Editing an antibody Fv against a cupin barrel protein

The target is a Cupin 2 conserved barrel domain protein from the Parcubacteria group, possibly one domain of a longer chain. The site spans an exposed strand edge, a neighbouring hydrophobic surface and flanking polar loops.

Target: MKNLLPLVPKQIIKEIEYQSDSIISKVLLQSEKLNLTLFAMAAGQEFSPHTTTREVIVHILEGKGDFMLGDVWHKFGPGDYFYMPEKLLHAIKAKSNFKFLLYLY

Starting Fv: VH: QVQLQQPGTELVNPGASLKMSCKTSGYTFTDSDIHWVKQTPGQGLEWIGAIDPKKGKTSYSQKFKGKATLTTDTSSSTAYMQLSSLTSEDSAVYYCARELNGSFDYWGQGTSVTVSS VL: QIVLTQSPSSLAVSVGEKVTLSCKSSQSLQWRRGWMDSLAWYQQKSGRSPKLLLHWAIVKLSGVPDRFTGSGSGTDFTLTISSVKAEDLAVYYCQQNGDETSTFGGGTKLEIK

Predicted complex (target, then binder):
Amino acid sequence: MKNLLPLVPKQIIKEIEYQSDSIISKVLLQSEKLNLTLFAMAAGQEFSPHTTTREVIVHILEGKGDFMLGDVWHKFGPGDYFYMPEKLLHAIKAKSNFKFLLYLY
Amino acid sequence: QVQLQQPGTELVNPGASLKMSCKTSGYTFTDSDIHWVKQTPGQGLEWIGAIDPKKGKTSYSQKFKGKATLTTDTSSSTAYMQLSSLTSEDSAVYYCARELNGSFDYWGQGTSVTVSS
Amino acid sequence: QIVLTQSPSSLAVSVGEKVTLSCKSSQSLQWRRGWMDSLAWYQQKSGRSPKLLLHWAIVKLSGVPDRFTGSGSGTDFTLTISSVKAEDLAVYYCQQNGDETSTFGGGTKLEIK
């Protein structure tokens, strides 16, 4: 049995589609040491302030979003990335249709 | 494609033990916890416990401590649940499910257990 | 132990109607395990195993129809079906998955009439 990913290149933003007034997720990789999950947030969707118990890297793929990191809001767009340590308070607002890749490790 | 395959039915005598299987395929078995869920008519879904197949760590609902025992065999990508000292109250459908992102994204088809008198 | 209370226990609606199903947690789920609120919604059709619709309270799995949406945080959660179809006949369960234990709500039976 082979668990290898396809050898054919794929465009990651085509792997997930928006739905109106919704947040959609698709897991690309799950292992004990790394979760790689793709998100599509419709414009206006939000994640309320919260913390996480894992370290997180976020990589913005398309659209615009605001992230609160600690108590400071930052604006992000395509190609931007950032790190969140465990227990960092954060929130997310999709300012447009917004796709990002989340690494949990 | 991820699959969790369970035997369909088991008919057992009161007082016996039953070990049921959950054979997985389509993903790396040791990468996700396996959960077990009981469903009786009229009572809905009831969580039994979980096992980390890489390290063998288990957790159980208090109700099922001493009743259920969870194990795995990584060489065959199979999770097991043993129910001991069976009574008619153990007659139910038992599911296994894979955990992903805190929820159960794939479920087996369930094993229907009937404990005869 | 965290208790999830679902309401109503059952309801019957016509095709095309909007349905709102409630799940209330005895304790806040906001700081539980992982990234976000650890609450999931499942659909179970008669004779079938449960099917995951939403995780982390509001996040829909790819492939789940547009008419299903989740909302809520902390202790109060809802599943909304904006325009019910005949195929939505099922029992709907919420579930929390904590650090060591998990619990399910009692379910809401949706009938089409």

Numbering is sequential along each chain, not an antibody scheme. All structures and binding outcomes here are computed, and none has been measured.

1. The first candidate is heavy-chain L100->Y + light-chain G34->L. L100 in CDR-H3 rests against target V27 and Q30, while the backbone of G34 in CDR-L1 hydrogen-bonds to target T52. The pair, compared with the starting design, is predicted to reduce affinity. No reliable pose emerges. Either larger side chain could crowd its site, and the starting design remains the running best.

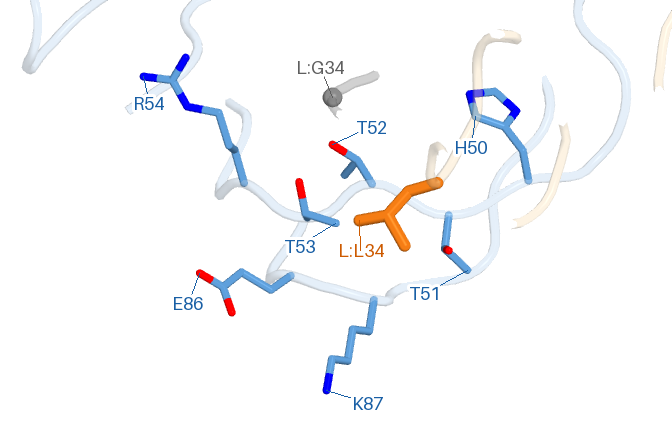
Light-chain G34->L laid onto the earlier pose near target H50 to R54, with the old side chain gray, the new one orange and target residues blue. These views use one predicted model apiece and draw its polar contacts as dashes; only those that persist from model to model count as bonds in the text.

2. Heavy-chain G26->R replaces a CDR-H1 glycine that has no steady target contact. With this edit, the modelled complex holds about as well as before. The arginine only grazes target N3, probably too peripheral a contact to matter, and is not kept.

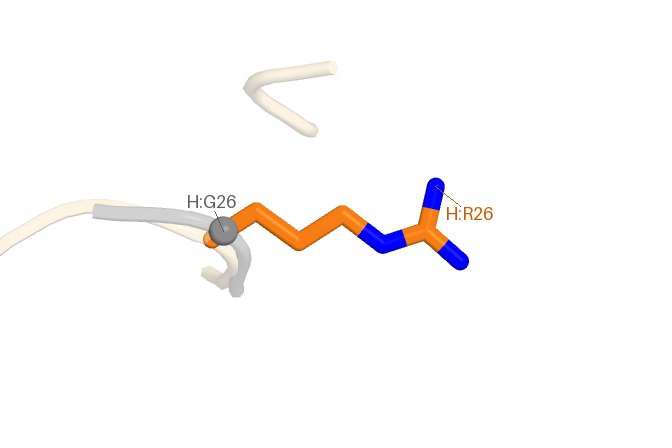
Heavy-chain G26->R, with no target residue close enough to draw.

3. Light-chain W31->S replaces a CDR-L1 tryptophan lying against target T51 and L89. With it in place, the binder is predicted to outbind the running best. The serine stays against T51 and hydrogen-bonds to both its side chain and its backbone. A small hydroxyl group seems to suit this polar loop better than a bulky ring. The edit is carried forward.

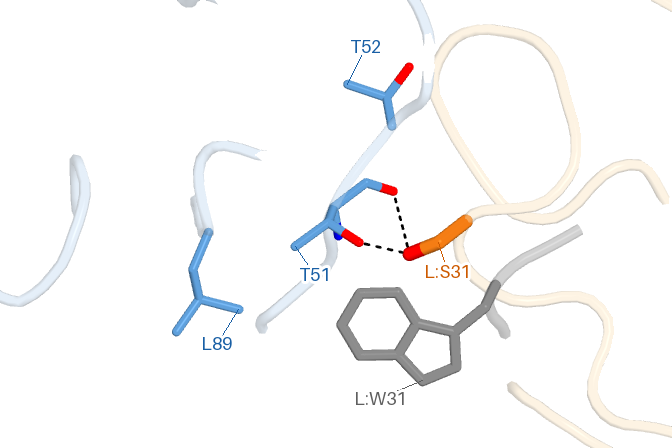
Light-chain W31->S beside target T51, T52 and L89.

4. Next is light-chain S31->T + V59->L. S31 hydrogen-bonds to target T51, and V59 in CDR-L2 nestles among target I23, S25, F39 and F47. The predicted affinity trails that of the running best by a wide margin, and the binder finds no dependable placement. Both edits add just one carbon, suggesting that at least one site has little spare room. Neither is kept.

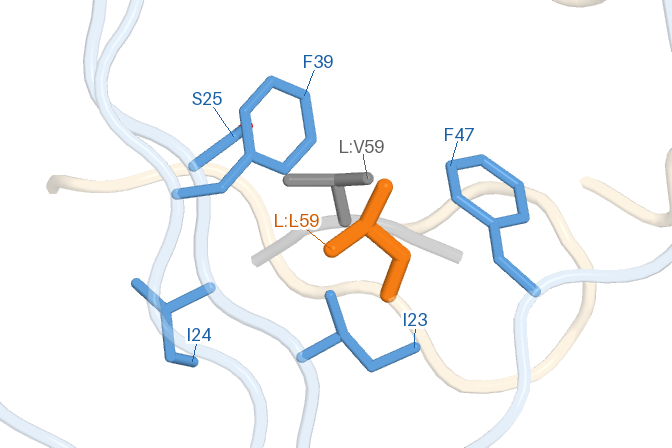
Light-chain V59->L among target I23, I24, S25, F39 and F47.

5. Light-chain K60->N alters a CDR-L2 lysine that hydrogen-bonds to target Q19, lies along I24 and pairs its backbone with I23 and S25. Predicted binding: far worse than that of the running best. The pose becomes uncertain and the edit is dropped. Asparagine could in principle make the same backbone bonds, so lysine's long, slender side chain and terminal amine probably help hold the pairing in place.

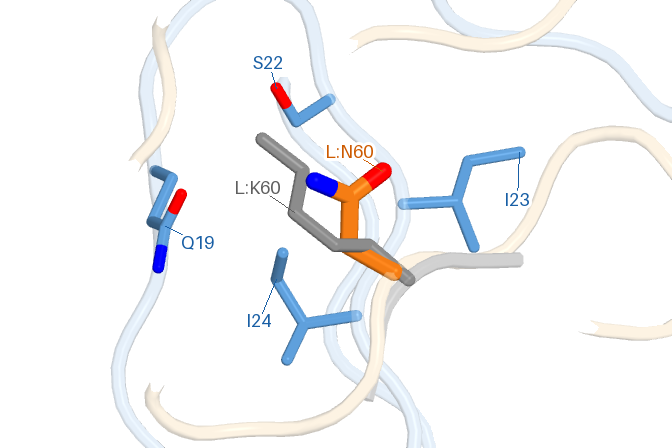
Light-chain K60->N near target Q19, S22, I23 and I24.

6. Light-chain V59->F + S62->M changes the valine seated by target I23, F39 and F47, and a CDR-L2 serine whose backbone pairs with target S25. The pair is predicted to reduce affinity sharply. It gives no trustworthy pose and is set aside. Overfilling the valine's niche would fit candidate 4 as well, though neither candidate isolates that position.

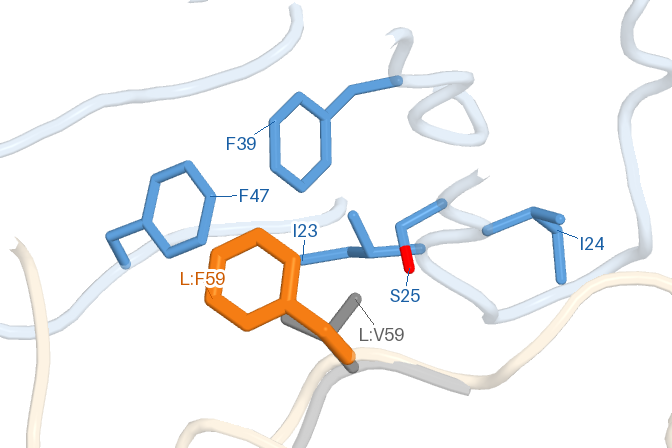
Light-chain V59->F among target I23, I24, S25, F39 and F47.

7. Light-chain W35->P replaces a CDR-L1 tryptophan that contacts target V56, M84, H90, I92, L102 and L104 and makes a backbone hydrogen bond to H50. After this edit, the complex is expected to stay about as stable as before. Proline only brushes target H50, T51, T52, H90 and L102. Its rigidity may offset the lost packing, but the contacts alone do not explain the tie. The running best keeps tryptophan.

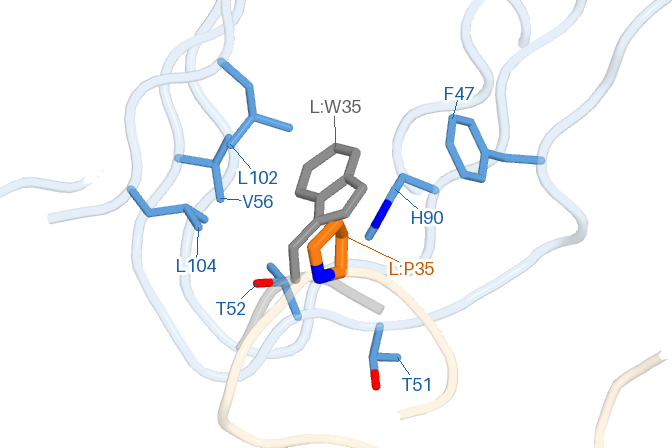
Light-chain W35->P near target F47, T51, T52, V56, H90, L102 and L104.

8. Light-chain K60->H returns to the lysine that reaches target Q19 and pairs with the strand at I23 and S25. With histidine in place, the binder is predicted to underperform the running best badly. No convincing pose forms. A short, mostly neutral ring probably cannot reproduce lysine's reach and charge, and the edit is discarded.

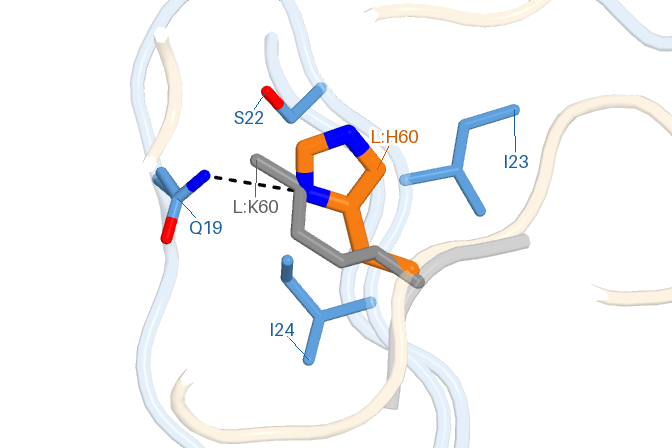
Light-chain K60->H near target Q19, S22, I23 and I24.

9. This candidate is heavy-chain D31->L + light-chain S62->K. D31 in CDR-H1 touches target S31 and pairs its backbone with target E32, while S62 pairs with target S25. The computed affinity falls short of the running best. The leucine touches target S31 and E32 but loses the backbone bond. The lysine keeps its pairing but lies against target K26, bringing two positive charges together. Either change could account for the decline, and neither is kept.

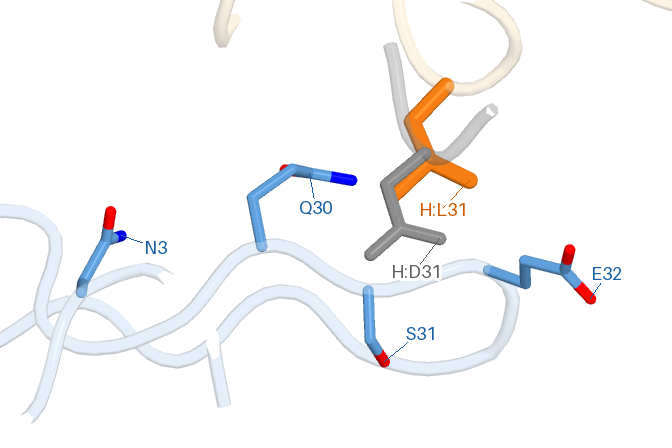
Heavy-chain D31->L beside target N3, Q30, S31 and E32.

10. Light-chain D37->G + K60->S changes a CDR-L1 aspartate that hydrogen-bonds to target H50 through side chain and backbone, along with the lysine at target Q19 and I24. Predicted binding: much worse than that of the running best. The pose is unresolved and the pair is dropped. Losing lysine may be enough to explain this, so the cost of removing the aspartate is unknown.

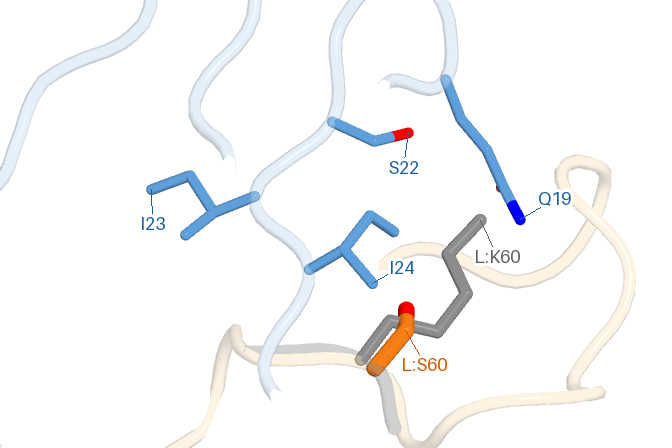
Light-chain K60->S laid onto the earlier pose near target Q19, S22, I23 and I24.

11. Heavy-chain D31->N + light-chain K60->R makes conservative changes to the aspartate beside target S31 and E32 and the lysine bonded to target Q19. Together they are predicted to reduce affinity greatly. No reliable pose is found, and both are discarded. Arginine retains the charge, so its broader, flat tip may be a poor fit, although a contribution from the asparagine cannot be excluded.

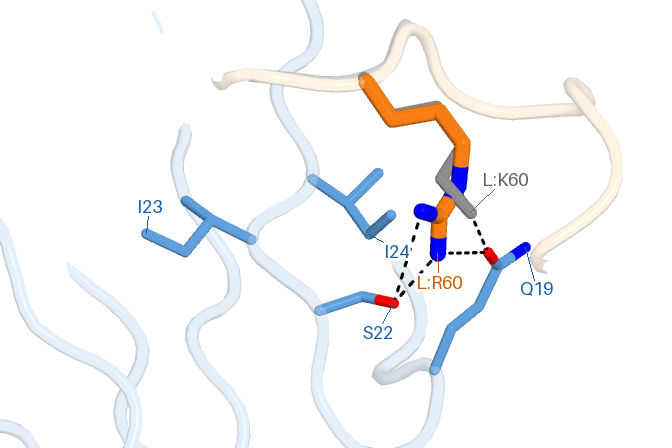
Light-chain K60->R near target Q19, S22, I23 and I24.

12. In heavy-chain G26->R + light-chain R32->G, both original residues make only glancing contact, G26 with target L4 and R32, in CDR-L1, with target T53. Owing to the pair, the modelled complex strengthens, and both edits are carried forward. Heavy-chain R26 has no steady contact, while light-chain G32 pairs its backbone with target T53. Light-chain S31 loses its hold on target T51, but light-chain Q30 gains hydrogen bonds to target P49, H50 and T51. Glycine's flexibility plausibly lets the loop settle differently. It is the likelier contributor, since G26->R alone changed little in an earlier design.

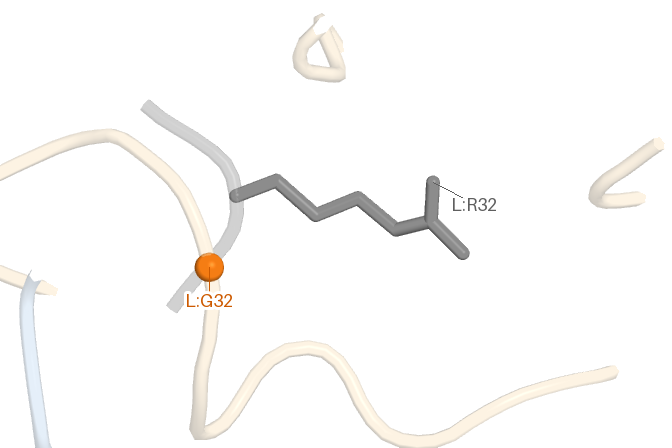
Light-chain R32->G, with no target residue close enough to draw.

13. Light-chain Q30->H + K60->F changes the glutamine bonded to target P49, H50 and T51, and the lysine, which now bonds to target S22 as well as Q19. With these in place, the binder is predicted to fall far below the running best. It has no dependable pose, and the pair is dropped. Phenylalanine lacks a side-chain hydrogen-bond donor and histidine may disturb the loop, so both anchors could suffer.

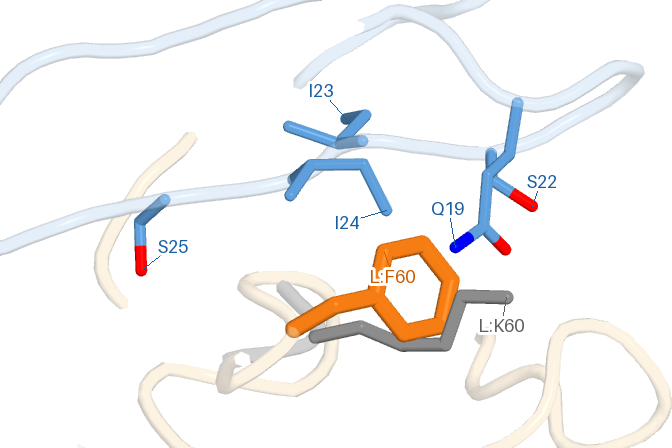
Light-chain K60->F laid onto the earlier pose near target Q19 and S22 to S25.

14. Light-chain A57->G trims a CDR-L2 alanine with no steady target contact. The predicted affinity exceeds that of the running best, and the edit is kept. Glycine makes no steady contact either. Elsewhere, heavy-chain N101 loses a hydrogen bond to target T37, and light-chain W35 and W56 lose packing against target H90 and L104, respectively. The contacts do not explain the gain, though the turn may be less strained.

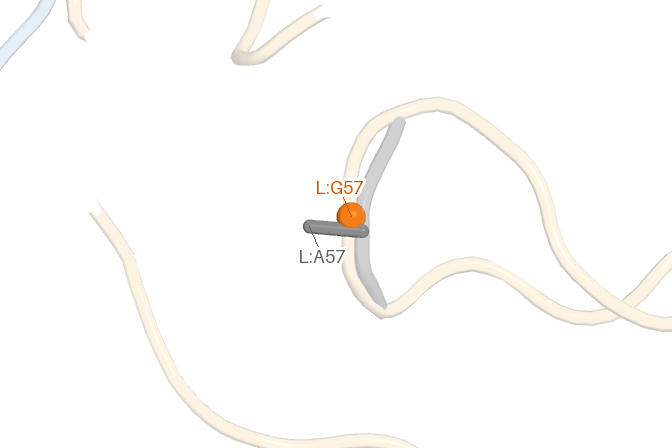
Light-chain A57->G, with no target residue close enough to draw.

15. Next is heavy-chain N101->E + light-chain W35->P. N101 in CDR-H3 hydrogen-bonds to target N35. W35 now contacts target F39, F47, V56, I92, F100 and L102, with a backbone bond to H90. Predicted binding: better than that of the running best, so both edits are carried forward. The glutamate forms a salt bridge with target R54, hydrogen-bonds to target Q30 and touches target N35 and L104. Proline keeps the H90 bond and rests on target L102 and L104. Light-chain M36 trades packing on target H50 and H90 for a backbone bond to H50, and light-chain R33 comes near the like-charged R54. The salt bridge is a plausible source of the gain, but the glutamate is not tested alone.

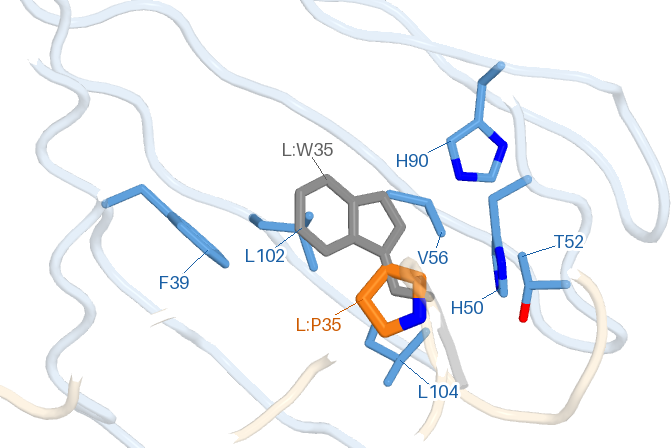
Light-chain W35->P near target F39, H50, T52, V56, H90, L102 and L104.

16. Light-chain P35->Q replaces the proline that bonds to target H90 and sits on L102 and L104. This edit, compared with the running best, is predicted to reduce affinity severely. The pose shifts, glutamine merely skims target T51, and heavy-chain E101 loses its contacts with target Q30 and L104. A flexible polar side chain probably suits this hydrophobic surface less well than either ring. Proline stays.

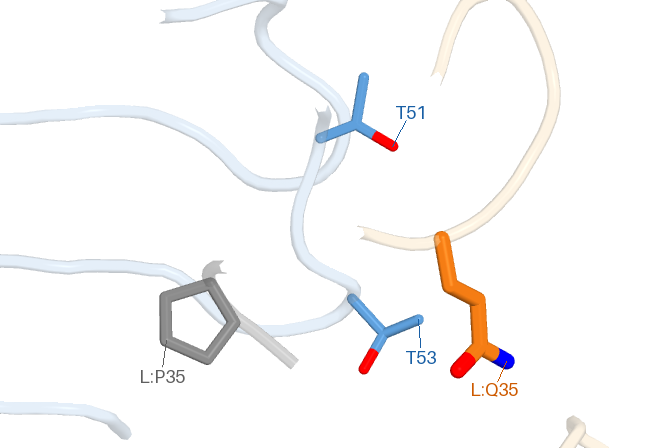
Light-chain P35->Q near target T51 and T53, with the old binder laid onto the new pose.

The overall best is candidate 15, which carries heavy-chain G26->R + N101->E and light-chain W31->S + R32->G + W35->P + A57->G. It is predicted to bind far better than the starting design, with a confidently modelled interface.

Final Fv: VH: QVQLQQPGTELVNPGASLKMSCKTSRYTFTDSDIHWVKQTPGQGLEWIGAIDPKKGKTSYSQKFKGKATLTTDTSSSTAYMQLSSLTSEDSAVYYCARELEGSFDYWGQGTSVTVSS VL: QIVLTQSPSSLAVSVGEKVTLSCKSSQSLQSGRGPMDSLAWYQQKSGRSPKLLLHWGIVKLSGVPDRFTGSGSGTDFTLTISSVKAEDLAVYYCQQNGDETSTFGGGTKLEIK

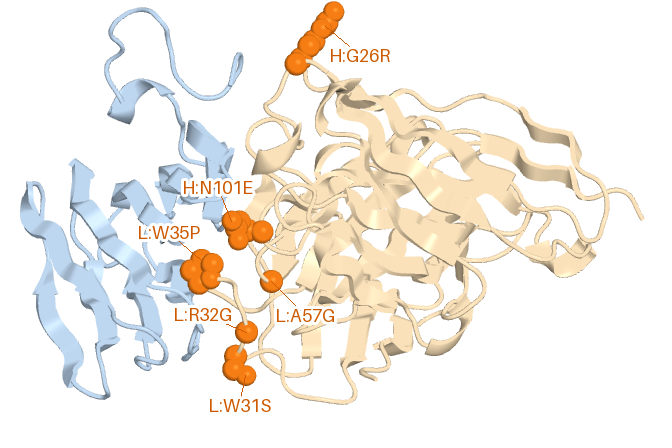
The whole final complex, with the target pale blue, the binder pale orange and side chains that differ from the start as orange spheres.

The predictions favor a binder whose CDR-L2 pairs with the target strand at I23 to S25. Light-chain K60 is the clearest requirement, since every candidate replacing it fares far worse, including the two that change nothing else. Beside it, the models favor compact valine at light-chain 59, serine at 62 and glycine at 57. Enlarging 59 or placing a positive charge near target K26 looks risky, though both are tested only in pairs.

Along target P49 to T53, the predictions favor backbone hydrogen bonds from CDR-L1, with small residues at light-chain 31, 32 and 34 and the polar Q30 and D37 retained. Light-chain 35 faces a hydrophobic surface around target L102 and L104, where proline or tryptophan is tolerated and glutamine is best avoided. On the heavy chain, the favored arrangement keeps L100 against target V27 and D31 by target E32, and places an acidic side chain at 101 within reach of target R54.